Variants of a nanobody against a bacterial YtkA-like domain-containing protein

Target sequence: MSSRMNSVPDELDTSTSLLSENGLFKVTYSIPDEPIPINTMQSWILHVETPDGLPVENAQINVDGDMPQHGHGLPTRPQVTEYLGNGDYKVEGLKFHMQGWWIVEFDITAQDKSDHVTFNLVLTQ

Starting nanobody, numbered sequentially along the chain: EVQLVESGGGLVQAGESLRLSCAASGSISGSHTLGWYRQPPGKQREGVAAILRRGLIYYAESVKGRFAISKANAKNTVYLQMNSLRPEDTAVYYCKVKINRQDYWGQGTQVTVSS

The predicted pose of the binder on its target:
Amino acid sequence: MSSRMNSVPDELDTSTSLLSENGLFKVTYSIPDEPIPINTMQSWILHVETPDGLPVENAQINVDGDMPQHGHGLPTRPQVTEYLGNGDYKVEGLKFHMQGWWIVEFDITAQDKSDHVTFNLVLTQ
Amino acid sequence: EVQLVESGGGLVQAGESLRLSCAASGSISGSHTLGWYRQPPGKQREGVAAILRRGLIYYAESVKGRFAISKANAKNTVYLQMNSLRPEDTAVYYCKVKINRQDYWGQGTQVTVSS
């Protein structure tokens, strides 16, 4: 018996470092333990810098996620809980309860500028 | 608080077309993530089509080439054009709109495709 996964856009960019939509921030996430665990509460470090590589301090950051193929949001309410210095923010409360294609979104406001970045995850375990 | 009302469902024969509408009680111009999902009889809800940020459109493989999603911000309405309908498209169809990190769902419209 064969099954076919629901289609994922062929050109998904799964980079862990991206320029925000309007080019205001360069945003990178990292995780302490790879691979990204499924159905396990986890924390990320989100690094935010200007396009020129200067750390962005005092950002207000909102976190959300979704599975477009399923219509599920995250089963949790992740948030930034701590500024770690040097443009690093601790994101706690992330949980990806099923494998497949996730988007993780960050709205970033700093110094009266706001922008948005979307990361794609394809979780296979 | 936004309310969504789907319409345009019904009983049709295979090969026919339907157009679903999802009317929102408030503005959807600020929504960057919205779509259609369906629940076939006895099965879990599954994605059909979605409009994502920056104009990216996702379609489930089973509906590519047959269905088209669109939105009309001036009418606060999301559409699903369903062509070449098949019995396996039988389901309750729901629209979903994300606004300010909150998901809003309609109550659903039944689509039944007979052979």
């Amino acid at each position: 018996m064969s099954s076919r996964m629901n289609s994922v856009p062929d050109e998904l960019d799964t980079s862990t470092s991206l320029l925000s939509e309007n080019g205001l921030f360069k945003v990178t996430y990292s995780i302490p333990d790879e691979p990204i665990p499924i159905n396990t509460m986890q924390s990320w470090i989100l690094h935010v810098e200007t396009p020129d590589g200067l750390p962005v301090e005092n950002a207000q950051i909102n976190v959300d996620g979704d599975m477009p193929q399923h219509g599920h949001g995250l089963p949790t309410r992740p948030q930034v809980t701590e500024y770690l210095g040097n443009g690093d923010y601790k994101v706690e409360g992330l949980k990806f309860h099923m494998q497949g294609w996730w988007i993780v979104e960050f709205d970033i406001t700093a110094q009266d500028k706001s922008d948005h970045v979307t990361f794609n995850l394809v979780l296979t375990q | 608080e936004v309310q969504l009302v789907e319409s345009g469902g019904g009983l049709v024969q295979a090969g026919e077309s339907l157009r679903l509408s999802c009317a929102a009680s408030g503005s959807i111009s600020g929504s960057h993530t919205l779509g259609w999902y369906r629940q076939p009889p006895g099965k879990q809800r599954e994605g059909v089509a979605a409009i994502l940020r920056r104009g990216l459109i996702y379609y489930a493989e089973s509906v590519k080439g047959r269905f088209a999603i669109s939105k009309a911000n001036a009418k606060n309405t999301v559409y699903l054009q369903m062509n070449s309908l098949r019995p396996e498209d039988t389901a309750v169809y729901y629209c979903k709109v994300k606004i300010n990190r909150q998901d809003y769902w309609g109550q659903g419209t039944q689509v039944t495709v007979s052979s």

All structures and binding effects described here were computed, and none was measured in an experiment.

Variant 1. The binder received two swaps, arginine 54 to tyrosine in CDR2 and arginine 101 to leucine in CDR3. Arg54 had rested against the target's Glu21, and Arg101 against its Asn62 and Asp64. Compared with the starting design, the pair was predicted to reduce affinity sharply. Tyr54 hydrogen-bonded to the target backbone at Leu19 and Glu21, while Leu101 lay across Asn62, Val63, Asp64, Glu105 and Asp107. Covering three carboxylates with a hydrocarbon side chain may have been costly, although the tyrosine could also have contributed.

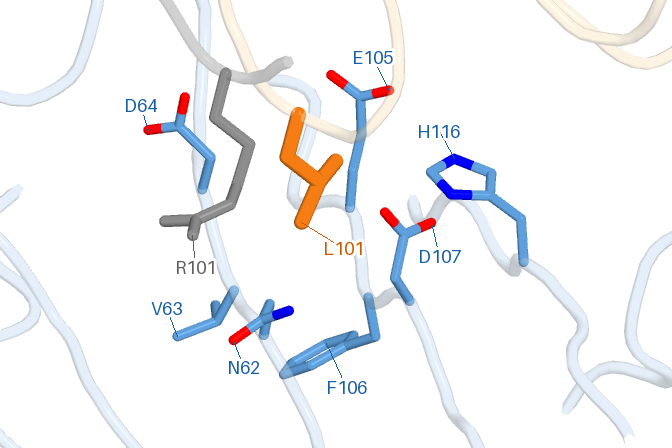
Arginine 101 to leucine, with the old side chain in gray, the new one in orange and target residues, including Asn62, Asp64, Glu105 and Asp107, in blue. Throughout, dashed lines are the polar contacts of just the one model drawn; the text counts only contacts that most of the models share.

Variant 2. Arginine 101, beside the target's Asn62 and Asp64, was changed to glutamine alone. This swap gave a lower predicted affinity than the baseline, still the starting design. Gln101 hydrogen-bonded to the target backbone at Val63 and Pro78, but the binder lost its salt bridges from Arg53 to Glu21 and from Lys98 to Asp66. New hydrogen bonds apparently could not make up for weaker charge pairing on this acidic surface.

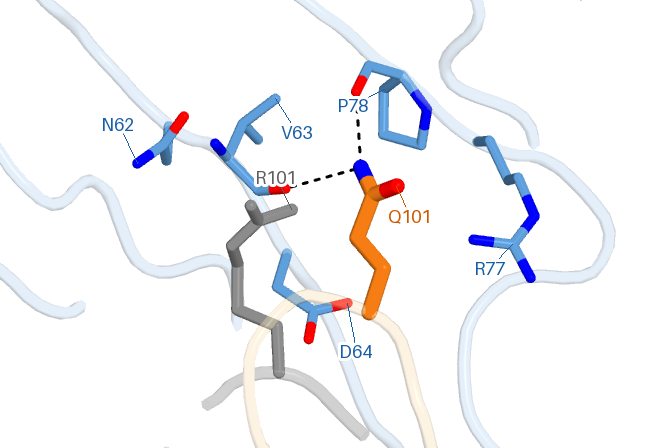
Arginine 101 to glutamine, near target Val63, Asp64, Arg77 and Pro78.

Variant 3. In CDR1, threonine 33 to isoleucine replaced a residue that only grazed the target's Asp66 and Glu105. With it in place, the binder was predicted to outperform the baseline. Ile33 packed against Asp66 and Ile103, and the binder's neighboring His32 gained a hydrogen bond to Glu105. The larger, nonpolar side chain probably filled space that threonine had left open. This variant became the baseline.

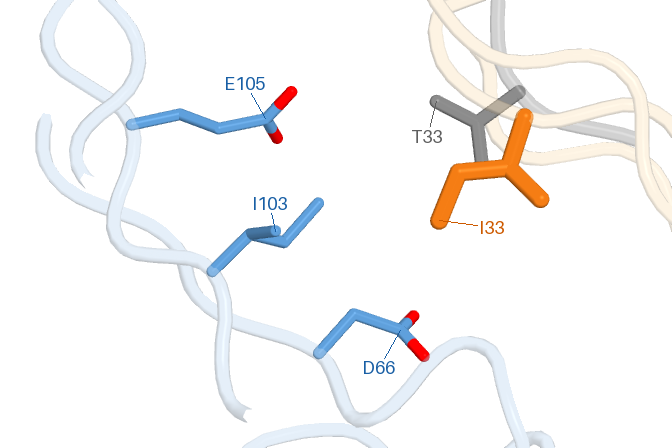
Threonine 33 to isoleucine, with target Asp66, Ile103 and Glu105.

Variant 4. Two CDR2 swaps came together, arginine 54 to threonine and tyrosine 58 to tryptophan. Arg54 had touched the target's Glu21, and Tyr58 its Gln69 and Trp101. The pair was predicted to enhance affinity over the baseline. Thr54 settled against Thr118, while Trp58 kept both of the tyrosine's partners and added Asn6 and Pro9. Either the broader ring or the more compact residue at 54 may have improved the fit. Both were carried forward.

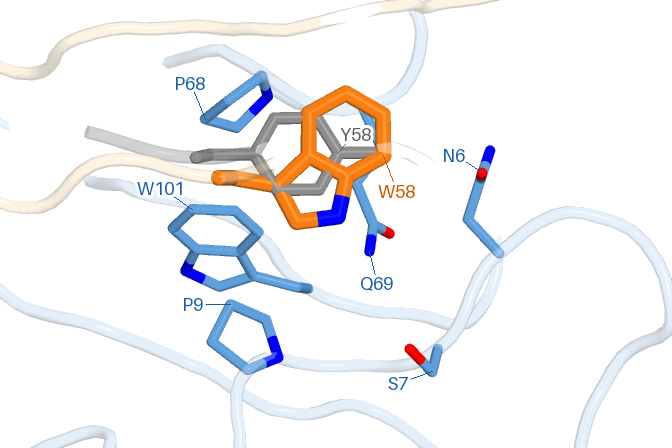
Tyrosine 58 to tryptophan, among target Asn6, Pro9, Gln69 and Trp101.

Variant 5. Isoleucine 33 to valine was combined with leucine 56 to alanine in CDR2. Ile33 had contacted the target's Asp66 and Ile103, and Leu56 its Trp101. The resulting affinity was predicted to be weaker than the baseline's. Val33 reached only Asp66, and Ala56 made no lasting contact. Each shortening gave up a hydrophobic partner, which probably explained the decline.

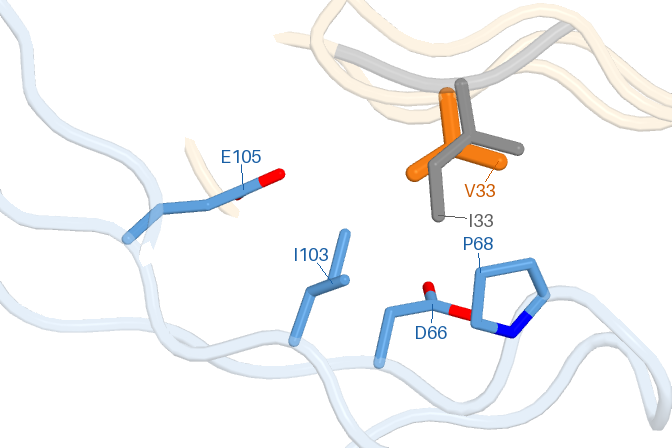
Isoleucine 33 to valine, near target Asp66, Pro68 and Ile103.

Variant 6. The swaps were histidine 32 to lysine and, in CDR3, lysine 98 to asparagine. His32 had hydrogen-bonded to the target's Glu105, while Lys98 had formed salt bridges with Asp64 and Asp66 and a hydrogen bond to the Gly65 backbone. With both swaps, the modelled binder roughly matched the baseline. Asn98 only brushed Asp64, but Lys32 took over both salt bridges, and the binder's Arg53 moved from Glu21 to Glu105 and Asp107. The aspartates seemed able to accept a positive charge from either loop. The baseline was kept.

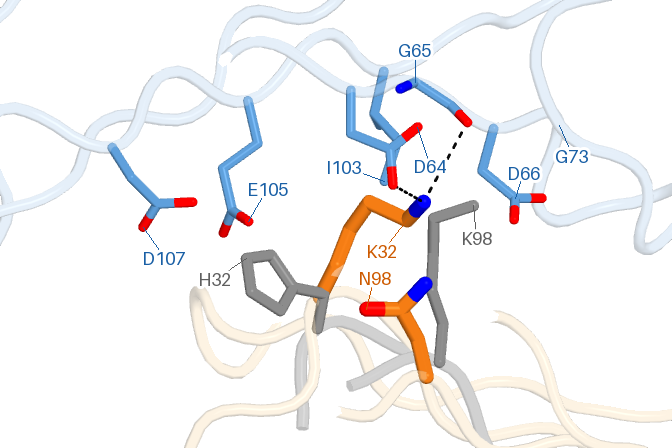
Histidine 32 to lysine and lysine 98 to asparagine, around target Asp64, Gly65, Asp66 and Glu105.

Variant 7. Glutamine 102 to aspartate altered a CDR3 residue with no persistent target contact. The swap was predicted to preserve affinity. Asp102 also stayed clear of the target, although the adjacent Arg101 traded its contact with Asn62 for hydrogen bonds to the backbone of Val63 and Pro78. The added negative charge was presumably too distant to matter, and it was not retained.

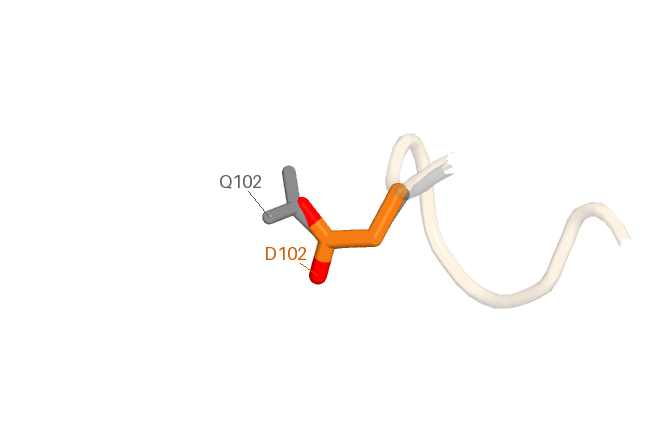
Glutamine 102 to aspartate, with no target residue near enough to be drawn.

Variant 8. In CDR2, arginine 53 to leucine accompanied leucine 56 to lysine. Arg53 had formed a salt bridge with the target's Glu21 and leaned on His116, and Leu56 had lain against Trp101. Together the swaps compromised predicted affinity. Leu53 kept only His116, Lys56 found no stable partner, and the binder's Thr54 shifted from Thr118 to Glu21. Losing the charge pair, the hydrophobic contact or both could account for the result.

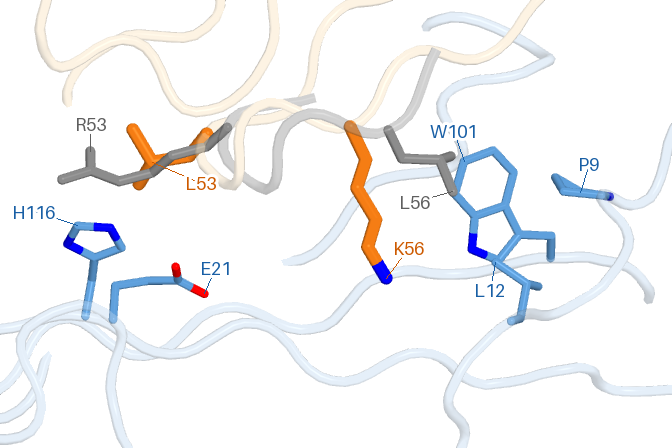
Arginine 53 to leucine and leucine 56 to lysine, with target Glu21, Trp101 and His116.

Variant 9. Threonine 54 to isoleucine and leucine 56 to arginine replaced the residues resting on the target's Thr118 and Trp101, respectively. This binder was predicted to underperform the baseline. Ile54 made only glancing contact with Glu21 and Thr118, while Arg56 lay against Leu12 and Trp101. A charged group may have suited those nonpolar neighbors poorly, though the looser fit at 54 was another possible cause.

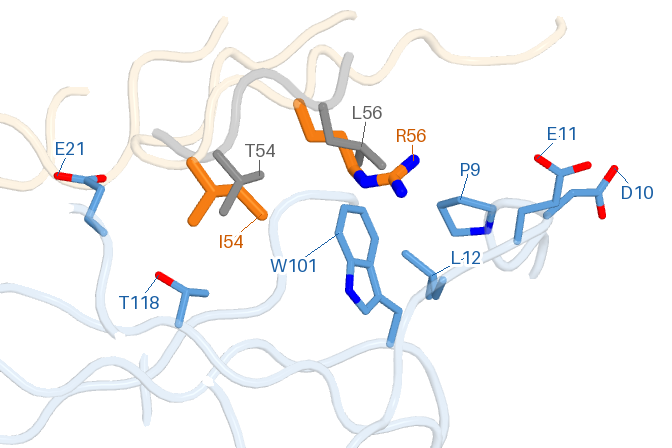
Threonine 54 to isoleucine and leucine 56 to arginine, near target Leu12, Glu21, Trp101 and Thr118.

Variant 10. CDR1 received serine 31 to alanine and histidine 32 to asparagine. Ser31 had made no regular target contact, and His32 had packed against and hydrogen-bonded to Glu105. Relative to the baseline, the pair was predicted to strengthen binding. Ala31 remained off the target and Asn32 reproduced the histidine's interactions, so the contacts did not explain the gain. Both swaps entered the new baseline.

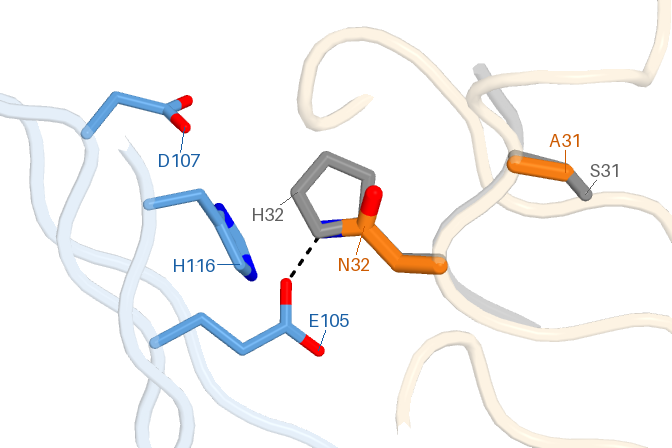
Serine 31 to alanine and histidine 32 to asparagine, with target Glu105, Asp107 and His116.

Variant 11. Tryptophan 58, which in this baseline touched the target's Pro9, Gln69 and Trp101, was changed to phenylalanine. Computed affinity was essentially conserved. Phe58 held Gln69 and Trp101 and met Asn6 instead of Pro9. The smaller aromatic ring appeared sufficient, suggesting that tryptophan's size alone had not driven the gain in variant 4. Trp58 stayed in the baseline.

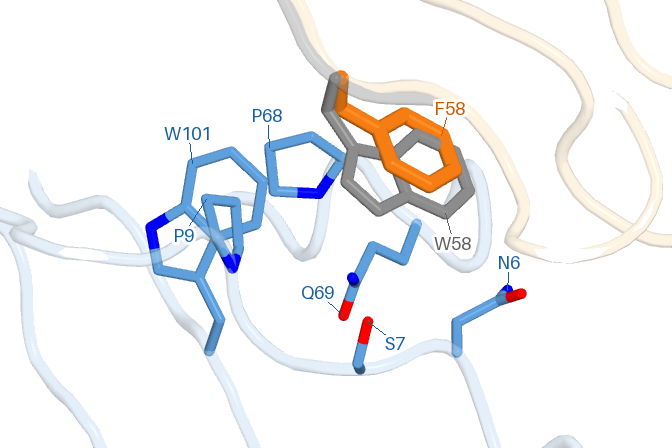
Tryptophan 58 to phenylalanine, among target Asn6, Pro9, Gln69 and Trp101.

Variant 12. Arginine 53 to glutamate reversed the charge of the residue that paired with the target's Glu21 and contacted His116. With this swap, the binder was predicted to fall far below the baseline. Glu53 hydrogen-bonded to His116 but still sat against Glu21, and the binder's Asn32 lost its hydrogen bond to Glu105. Replacing a salt bridge with two adjacent negative charges was the likely cause.

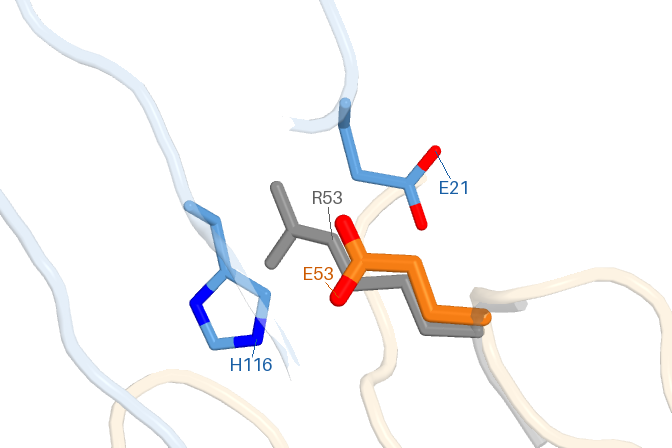
Arginine 53 to glutamate, beside target Glu21 and His116.

Variant 13. Arginine 101 was changed to histidine. It had packed against the target's Asn62 and Asp64 and, in this baseline, formed a salt bridge with Asp107. The swap was predicted to leave affinity about the same. His101 hydrogen-bonded to all three residues and touched Glu105. Direct bonds to these side chains may have substituted for the charge, whereas glutamine in variant 2 had turned largely to the backbone. Arg101 was retained.

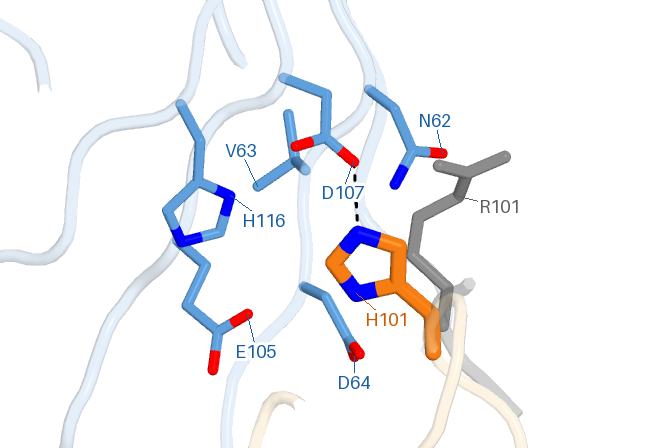
Arginine 101 to histidine, with target Asn62, Asp64, Glu105 and Asp107.

Variant 14. Arginine 53 to glutamine was paired with threonine 54 to histidine. Arg53 had engaged the target's Glu21 and His116, and Thr54 its Thr118. The pair gave a much poorer predicted affinity than the baseline. Both new residues lay against Glu21, with His54 hydrogen-bonding to it, but neither kept His116 or Thr118. That bond probably could not replace the salt bridge, and a ring at 54 may also have fitted badly, as it may have in variant 1.

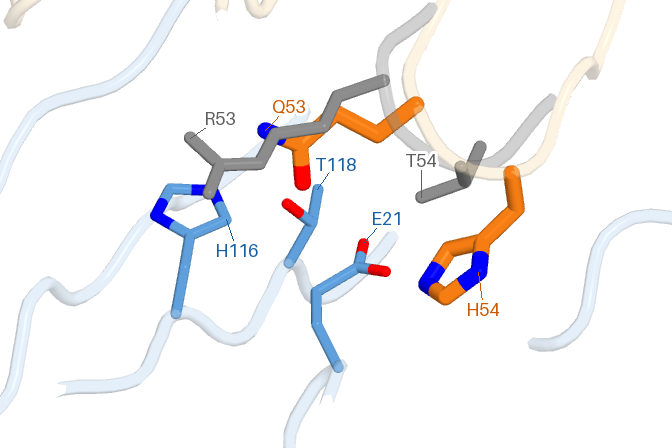
Arginine 53 to glutamine and threonine 54 to histidine, near target Glu21, His116 and Thr118.

Variant 15. The swaps were asparagine 32 to glutamine and, in CDR2, leucine 52 to phenylalanine. Asn32 had hydrogen-bonded to the target's Glu105, and Leu52 had nestled against Pro68 and Trp101. Carrying both, the binder was predicted to underperform the baseline by a wide margin. The new residues kept the same partners, but Thr54 lost Thr118 and Lys98 no longer packed against Asp66. Extra bulk may have disturbed the fit, although these modest contact changes hardly explained so large a drop.

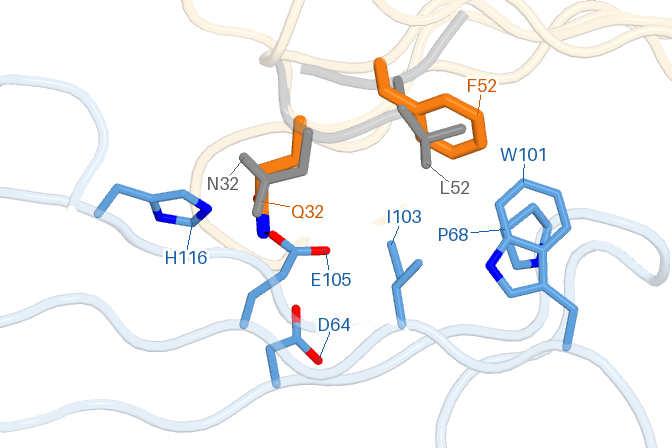
Asparagine 32 to glutamine and leucine 52 to phenylalanine, with target Pro68, Trp101 and Glu105.

Variant 16. Tryptophan 58 to leucine was combined with lysine 98 to asparagine. Trp58 had covered the target's Pro9, Gln69 and Trp101, and Lys98 had bridged Asp64 and Asp66. Against the baseline, the pair was predicted to reduce affinity greatly. Leu58 kept Trp101 but exchanged its other partners for Ser3 and Met5. Asn98 only skimmed the acidic patch, and the binder's Arg101 lost its salt bridge to Asp107. Unlike in variant 6, no lysine at 32 stepped in, which probably mattered, as may the missing aromatic ring.

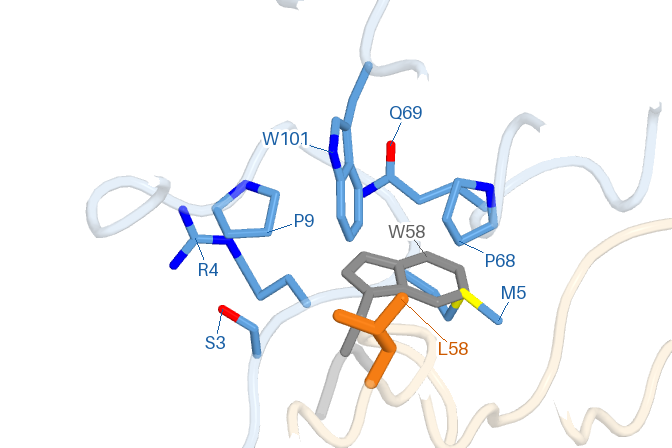
Tryptophan 58 to leucine, near target Ser3, Met5, Pro9, Gln69 and Trp101.

Variant 17. Isoleucine 33, packed against the target's Asp66 and Ile103, was changed to leucine. The swap gave a predicted affinity similar to the baseline's. Leu33 contacted Pro68 instead, and the binder's Lys98 lost its hydrogen bond to the Gly65 backbone. A nonpolar side chain of this size seemed able to use either hydrophobic partner. Ile33 was kept.

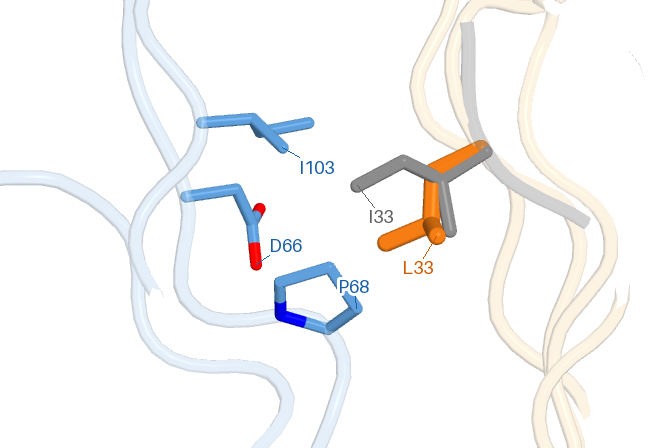
Isoleucine 33 to leucine, with target Asp66, Pro68 and Ile103.

The best design overall was variant 10, carrying Ala31, Asn32, Ile33, Thr54 and Trp58. It was predicted to bind far better than the starting nanobody, and its interface was modelled with confidence.

Final sequence: EVQLVESGGGLVQAGESLRLSCAASGSISGANILGWYRQPPGKQREGVAAILRTGLIWYAESVKGRFAISKANAKNTVYLQMNSLRPEDTAVYYCKVKINRQDYWGQGTQVTVSS

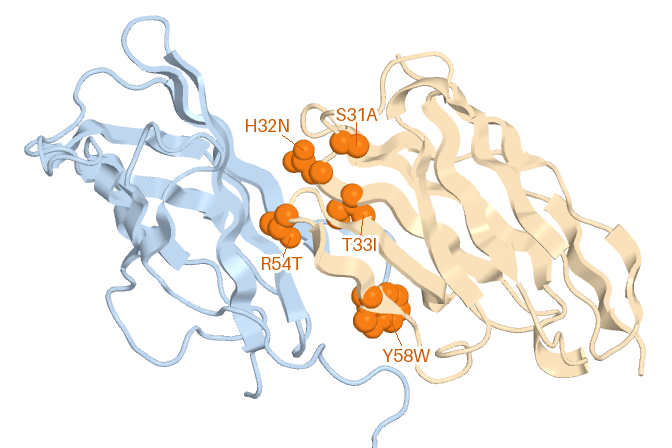
The final complex, with the target in pale blue, the binder in pale orange and side chains that differ from the start as orange spheres.

The predictions favored a binder that met the target's acidic residues with positive charges and hydrogen bonds. The target's Asp64 and Asp66 were served by the binder's Lys98, with Lys96 also pairing with Asp66, and Lys98 was dispensable only when a lysine at 32 replaced it. The target's Glu21 was best met by Arg53. Binder position 101 accepted arginine or histidine beside Asp64 and Asp107, and Asn32 supplied a hydrogen bond to Glu105.

Around the target's Pro68, Trp101 and Ile103, the predictions favored nonpolar packing from isoleucine or leucine at binder position 33, leucines at 52 and 56, and tryptophan or phenylalanine at 58. A compact Thr54 sat against the target's Thr118. The support for 52, 54 and 56 came only from paired swaps. The framework residues Tyr37, Gly47 and Trp105 held the target's loop and strand from Pro68 to Gly71 but were never varied.

The clearest things to avoid, according to the predictions, were a negative charge at binder position 53 and glutamine at 101. Paired swaps also argued against uncharged residues at 53, leucine at 101, bulkier residues at 52 or 54, small or charged ones at 56, and leaving the target's Asp64 and Asp66 short of positive partners.